# Designing a minibinder against plastocyanin

The starting design is a 70-residue minibinder that sits against plastocyanin, a copper-binding electron carrier, from Natrialbaceae. Effects on binding come from computed interfaces rather than experiments, and the structures are computed too.

Target sequence: MNGRESTRRRLLATGGALLASGVAGCVDEELGRDEPLIGDPEPYVEVELTAENDAVSLDPPIAHVVDGGTVEWIAESGTHEVVAYHPDTHRDQRRIPDDSAPWEREVAPSSPFDRVFDGEGVYDYACRTHENRGMVGTVLVGLPAPEDQPALEPPADSYPEAASESLEEYNERVRDVLAEAHT

Starting binder: VATLKSLIEYYRDYRYEVAKKDMTISAYLNGIIKDKKLYKEIKRFFYYQRGEYRSKYLETLRALKRAAAQ

Predicted complex (target, then binder):
């Protein structure tokens, strides 16, 4: 009994919600529930990368960190090339804040990658090899004003359909959070 | 509480080793903690500590920058 509060909080925050969401692939159904897709910003978020047989997963798809927080990419399976949407790394359409440096890193079970995010903004990235299957994500840093965020613009027509659909969905969720925060 | 005291000692050593060797928190801890549960807890604690301090620092800088622009 005495350790329940700490254990329950950690389990709900890290393990329980993910396990209870065994139908994570049914994004619309999960998004229709009363629980928000994007929680409060945290000092540290783990993004779990999985590629097994015909399934890929990037979880959470939107990592909300504080300004100065860290995102760590951990491959549970597969080898992934995590790249920022930026002319120097991946595709012509910039999807990270204007003053931000891009990143490009191979992530595998033996080699996780972390990055400190200094600067409020919206930062879109992809797994380069699995982008055509919608393996893309967003890092929301702080609560930026939405008006000057390149990531919130529609993806170009040249994007794979699955990637465009995911990024547009993430943009809707991010815009909702920022509208709530800036009213 | 005894676990928290050990975490503070690891965090102190981490700051010294990371500054010296340009390694991540994950890489440092993976080299010295073999128990997977303990490793995950300490790793999360270290990242949270860094993020909390850095967030406050950056918030202060933004406030000073805004004040200077007025």

The binder's second helix makes most of the contacts, lying across an acidic patch of strands and loops. Its Lys43 pairs with target Glu46 and Glu72, Arg44 with Glu42, Arg54 with Asp118, and Arg62 with Asp67, while Tyr47 and Tyr48 rest against target Tyr44. From the first helix, Thr24 touches target Asp114 and Ser26 hydrogen-bonds to Glu72.

Each mutant changes one binder residue and is compared with the baseline, the best design so far.

## Arg54→Ser

Q: What does Arg54→Ser do in the second helix?

A: Predicted affinity is far lower. Arginine lies against target Gly68 and forms a salt bridge with Asp118. Serine lacks both the reach and the charge, which may be why the mutant finds no reliable placement.

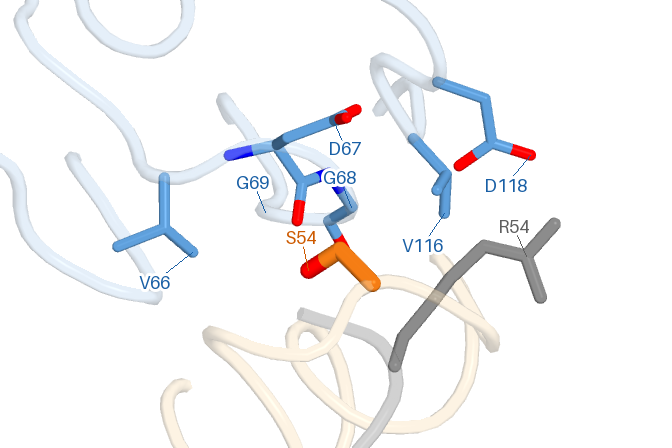
Arg54→Ser near target Gly68 and Asp118, with the old side chain gray, the new one orange and target residues blue. Throughout, dashed lines are the polar contacts of just the one model drawn; the text counts only contacts that most of the models share.

## Glu52→Lys

Q: How does the charge reversal Glu52→Lys fare?

A: Computed binding holds about level, so Glu52 stays. Glutamate rests on target Pro43, which lysine only grazes. The binder shifts, losing its Arg44 and Tyr48 bonds to target Glu42 and Tyr48's packing on Tyr44. These losses may offset any benefit of positive charge.

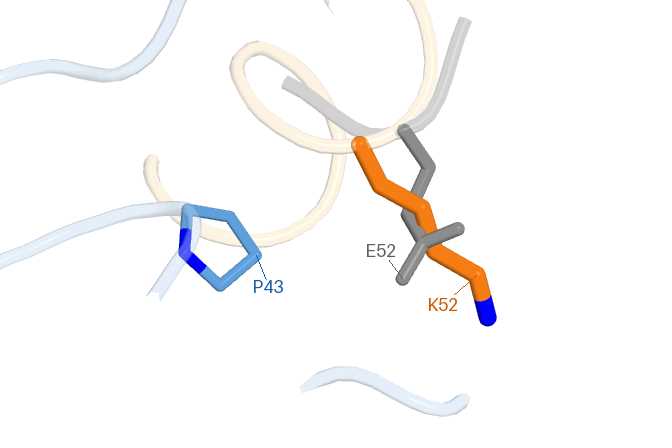
Glu52→Lys beside target Pro43.

## Tyr47→Val

Q: What follows from Tyr47→Val, midway along the interface?

A: The modelled interaction gets much weaker. Tyrosine packs against target Tyr44, Thr70 and Asp114 and hydrogen-bonds to Asp114. Valine is probably too short to span this surface, and no dependable pose emerges.

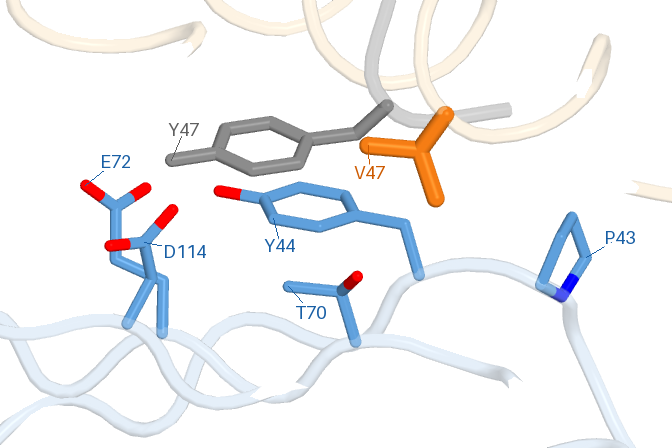
Tyr47→Val with target Tyr44, Thr70 and Asp114.

## Tyr47→Leu

Q: And Tyr47→Leu?

A: Computed binding goes down sharply, again without a trustworthy pose. Leucine is longer than valine but has neither tyrosine's flat ring nor its hydroxyl, suggesting that hydrophobicity alone is insufficient.

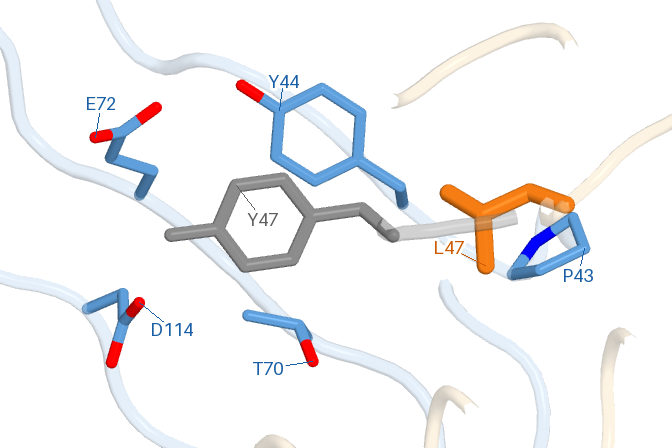
Tyr47→Leu with target Tyr44, Thr70 and Asp114.

## Arg50→Lys

Q: What is the effect of Arg50→Lys, one helical turn along?

A: Predicted affinity is much lower, and the binder's placement becomes uncertain. Arginine hydrogen-bonds to target Thr70. Lysine keeps the charge but may be unable to reproduce the bonding geometry of arginine's broad guanidinium group.

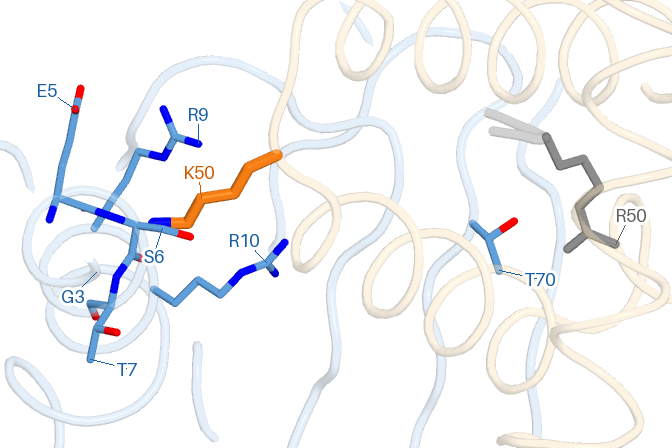
Arg50→Lys with target Thr70 and N-terminal residues including Glu5 and Arg9.

## Ser55→Gly

Q: How does the second helix respond to Ser55→Gly?

A: The modelled interaction gets far weaker, with no credible pose. Serine nestles against target Val66 and hydrogen-bonds to the backbone of Asp67. Glycine removes the side chain and tends to loosen helices, and either could contribute.

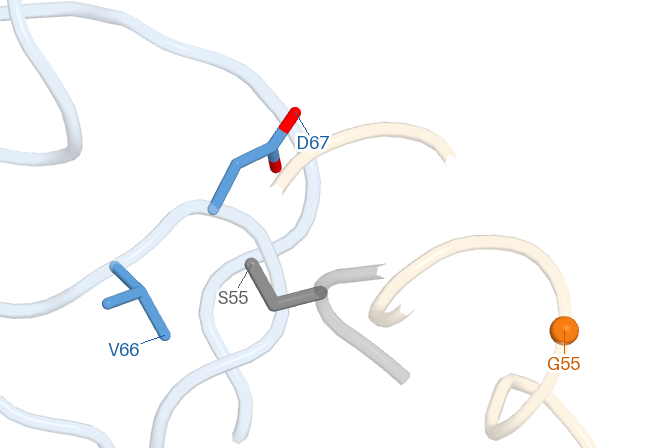
Ser55→Gly beside target Val66 and Asp67.

## Arg54→Tyr

Q: What happens with Arg54→Tyr?

A: Computed binding goes down steeply, and the mutant cannot be placed with confidence. Tyrosine offers bulk but cannot form arginine's salt bridge with target Asp118, so size alone seems inadequate.

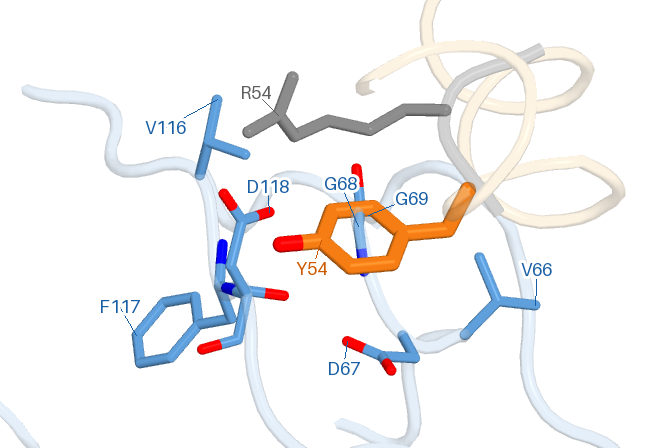
Arg54→Tyr near target Gly68, Val116 and Asp118.

## Glu52→Tyr

Q: What does Glu52→Tyr bring?

A: Predicted affinity is higher, and this mutant becomes the baseline. Tyrosine only brushes target Pro43, where glutamate packed, and the binder shifts, losing the salt bridge from its Arg44 to target Glu42. These contacts do not explain the gain. Nor does removing a negative charge alone, since lysine does that too.

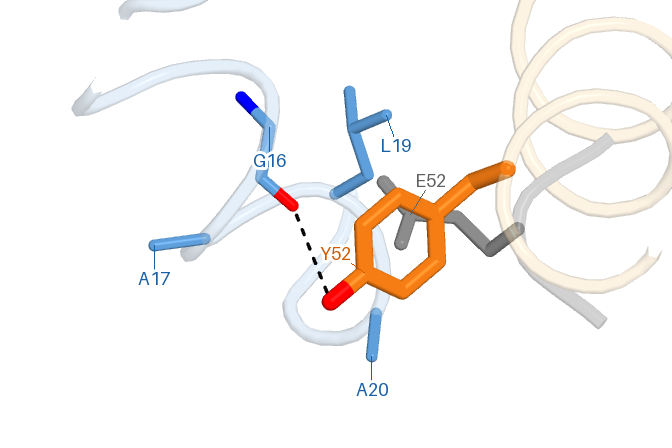
Glu52→Tyr with target Gly16, Ala17, Leu19 and Ala20.

## Arg50→Met

Q: How does Arg50→Met compare with the new baseline?

A: The modelled interaction gets weaker. Here arginine both hydrogen-bonds to target Thr70 and pairs with Asp114, while nonpolar methionine holds no lasting contact. The binder shifts and its Thr24 meets target Phe113, apparently too little compensation. With the lysine result, this points to a need for the guanidinium group.

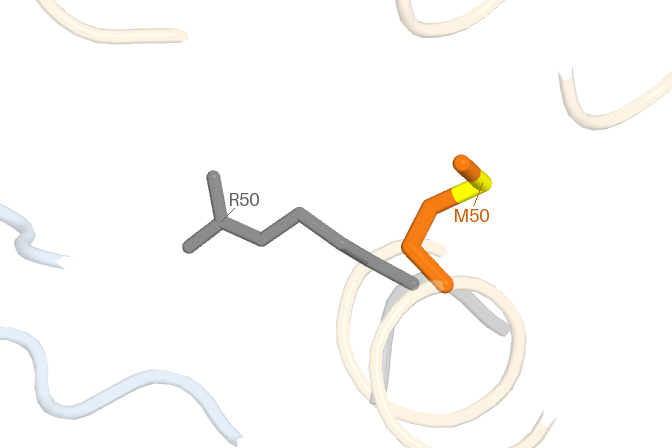
Arg50→Met, with no target residue close enough to draw.

## Lys56→Tyr

Q: What comes of Lys56→Tyr in the second helix?

A: Computed binding goes down, so Lys56 stays. Neither side chain has a persistent target contact, leaving the cause unclear. Losing a positive charge near an acidic protein is one possibility.

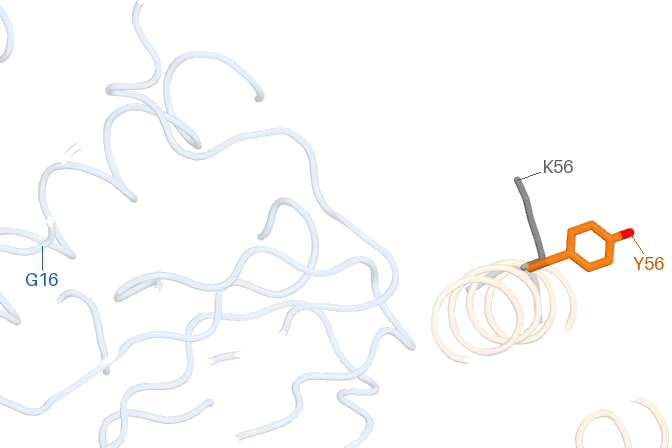
Lys56→Tyr with target Gly16.

## Leu29→Phe

Q: What does Leu29→Phe do in the first helix?

A: The modelled interaction gets stronger, and Phe29 joins Tyr52 in the baseline. Neither leucine nor phenylalanine consistently touches the target, so direct contacts cannot account for the improvement.

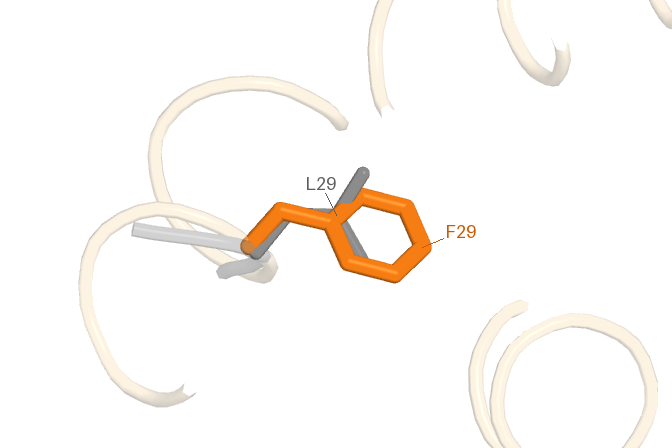
Leu29→Phe, with no target residue within drawing range.

## Glu17→Tyr

Q: How does Glu17→Tyr, also in the first helix, fare?

A: Predicted affinity is far higher, and Tyr17 is carried forward. Neither residue holds a target contact, but other contacts rearrange. Binder Lys21 now pairs with target Asp114 and Phe29 settles on Ser110 and Pro112, while Thr24 leaves Asp114 and Ser26 releases Glu72. The benefit appears indirect, perhaps through reseating this helix or reducing repulsion from the acidic surface.

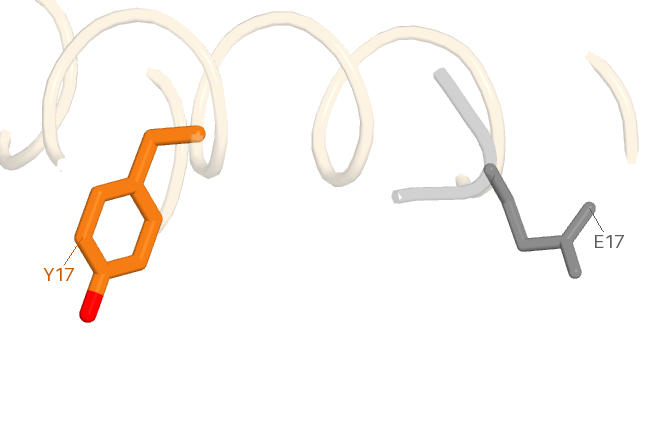
Glu17→Tyr, with no target residue near enough to show.

## Phe29→Asn

Q: What follows from Phe29→Asn in this baseline?

A: Computed binding is roughly unchanged, and Phe29 stays. Asparagine gives up the ring's packing on target Ser110 and Pro112. Salt bridges from binder Lys21 to target Asp114, and from Lys36 and Lys40 to Glu76, also disappear. These outlying contacts seem dispensable here.

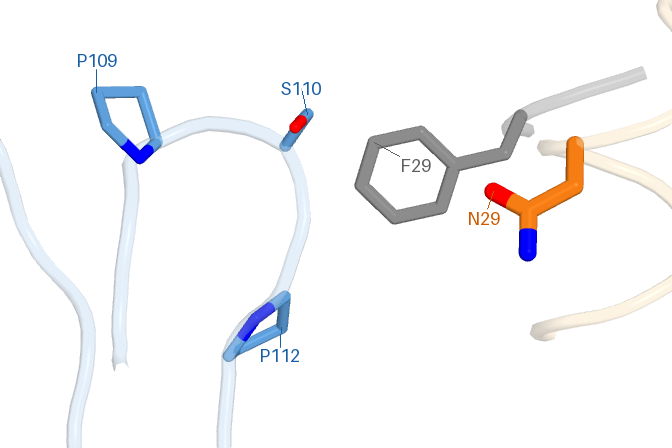
Phe29→Asn near target Pro109, Ser110 and Pro112.

## Arg54→Lys

Q: What is the effect of Arg54→Lys?

A: Predicted affinity is lower, so arginine remains. Lysine keeps the contact with target Gly68 and the salt bridge to Asp118, but loses the packing arginine now makes on Val116. Arginine's broader end probably adds something beyond charge.

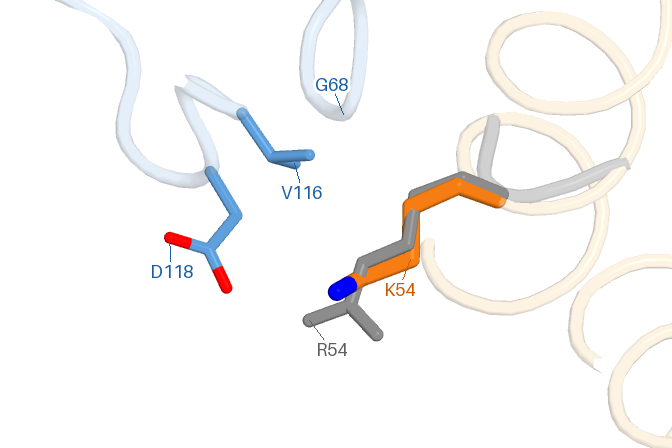
Arg54→Lys with target Gly68, Val116 and Asp118.

## Tyr47→Phe

Q: What does Tyr47→Phe do?

A: The modelled interaction stays about as strong, and the baseline keeps tyrosine. Phenylalanine loses the hydrogen bond to target Asp114 but still packs against Tyr44, Thr70, Glu72 and Asp114. Alongside valine and leucine in the starting design, this suggests that the ring matters more than the hydroxyl.

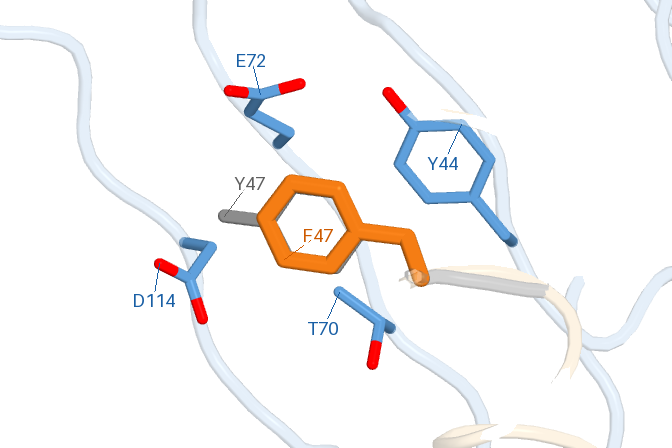
Tyr47→Phe with target Tyr44, Thr70, Glu72 and Asp114.

## Arg54→Glu

Q: How does the charge reversal Arg54→Glu fare?

A: Computed binding goes down heavily, and the change is dropped. Glutamate touches target Val116 but loses Gly68 and the salt bridge to Asp118, which it probably repels. Binder Arg62 picks up Asp118, while Lys21 and Phe29 lose their target contacts.

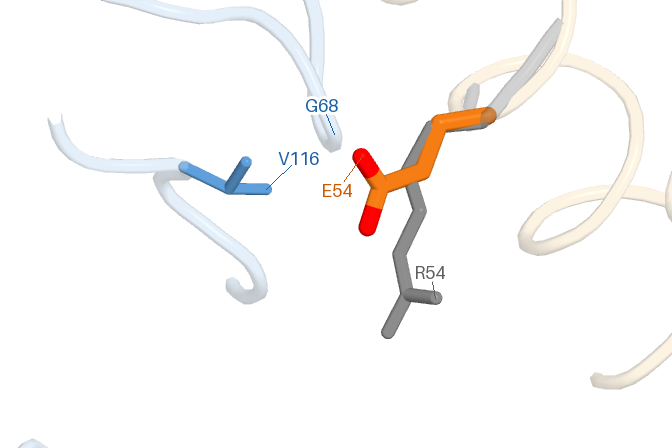
Arg54→Glu beside target Gly68 and Val116.

## The resulting design

The best design carries Glu17→Tyr/Leu29→Phe/Glu52→Tyr. Its predicted affinity is far higher than the starting design's, and its interface is modelled with confidence.

Final binder: VATLKSLIEYYRDYRYYVAKKDMTISAYFNGIIKDKKLYKEIKRFFYYQRGYYRSKYLETLRALKRAAAQ

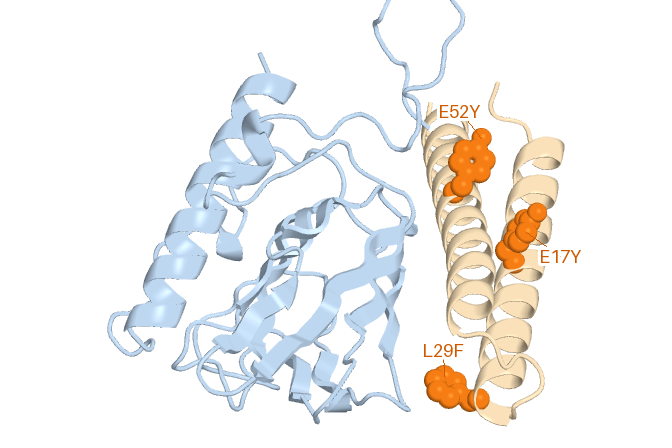
The final complex, with the target pale blue, the binder pale orange and the changed side chains as orange spheres.

## What this target wants

The predictions favor a positively charged helix anchored by binder positions 47, 50, 54 and 55. Position 47 needs an aromatic ring, tyrosine or phenylalanine, over target Tyr44 and Thr70. Arginine is preferred at 50, facing target Thr70 and Asp114, and at 54, spanning Gly68, Val116 and Asp118. Serine suits 55, against target Val66 and the Asp67 backbone. Binder Lys43, Arg44 and Arg62 add salt bridges, though their individual value is untested.

Outside this core, the models favor tyrosine over glutamate at 17 and 52, and lysine over tyrosine at 56. At 29, phenylalanine improves on leucine, but asparagine does about as well once Tyr17 is present.

The predictions argue against valine or leucine at 47, glycine at 55, and replacing Arg50 or Arg54, even with lysine. Neutral or acidic side chains at 54 are especially costly to computed binding.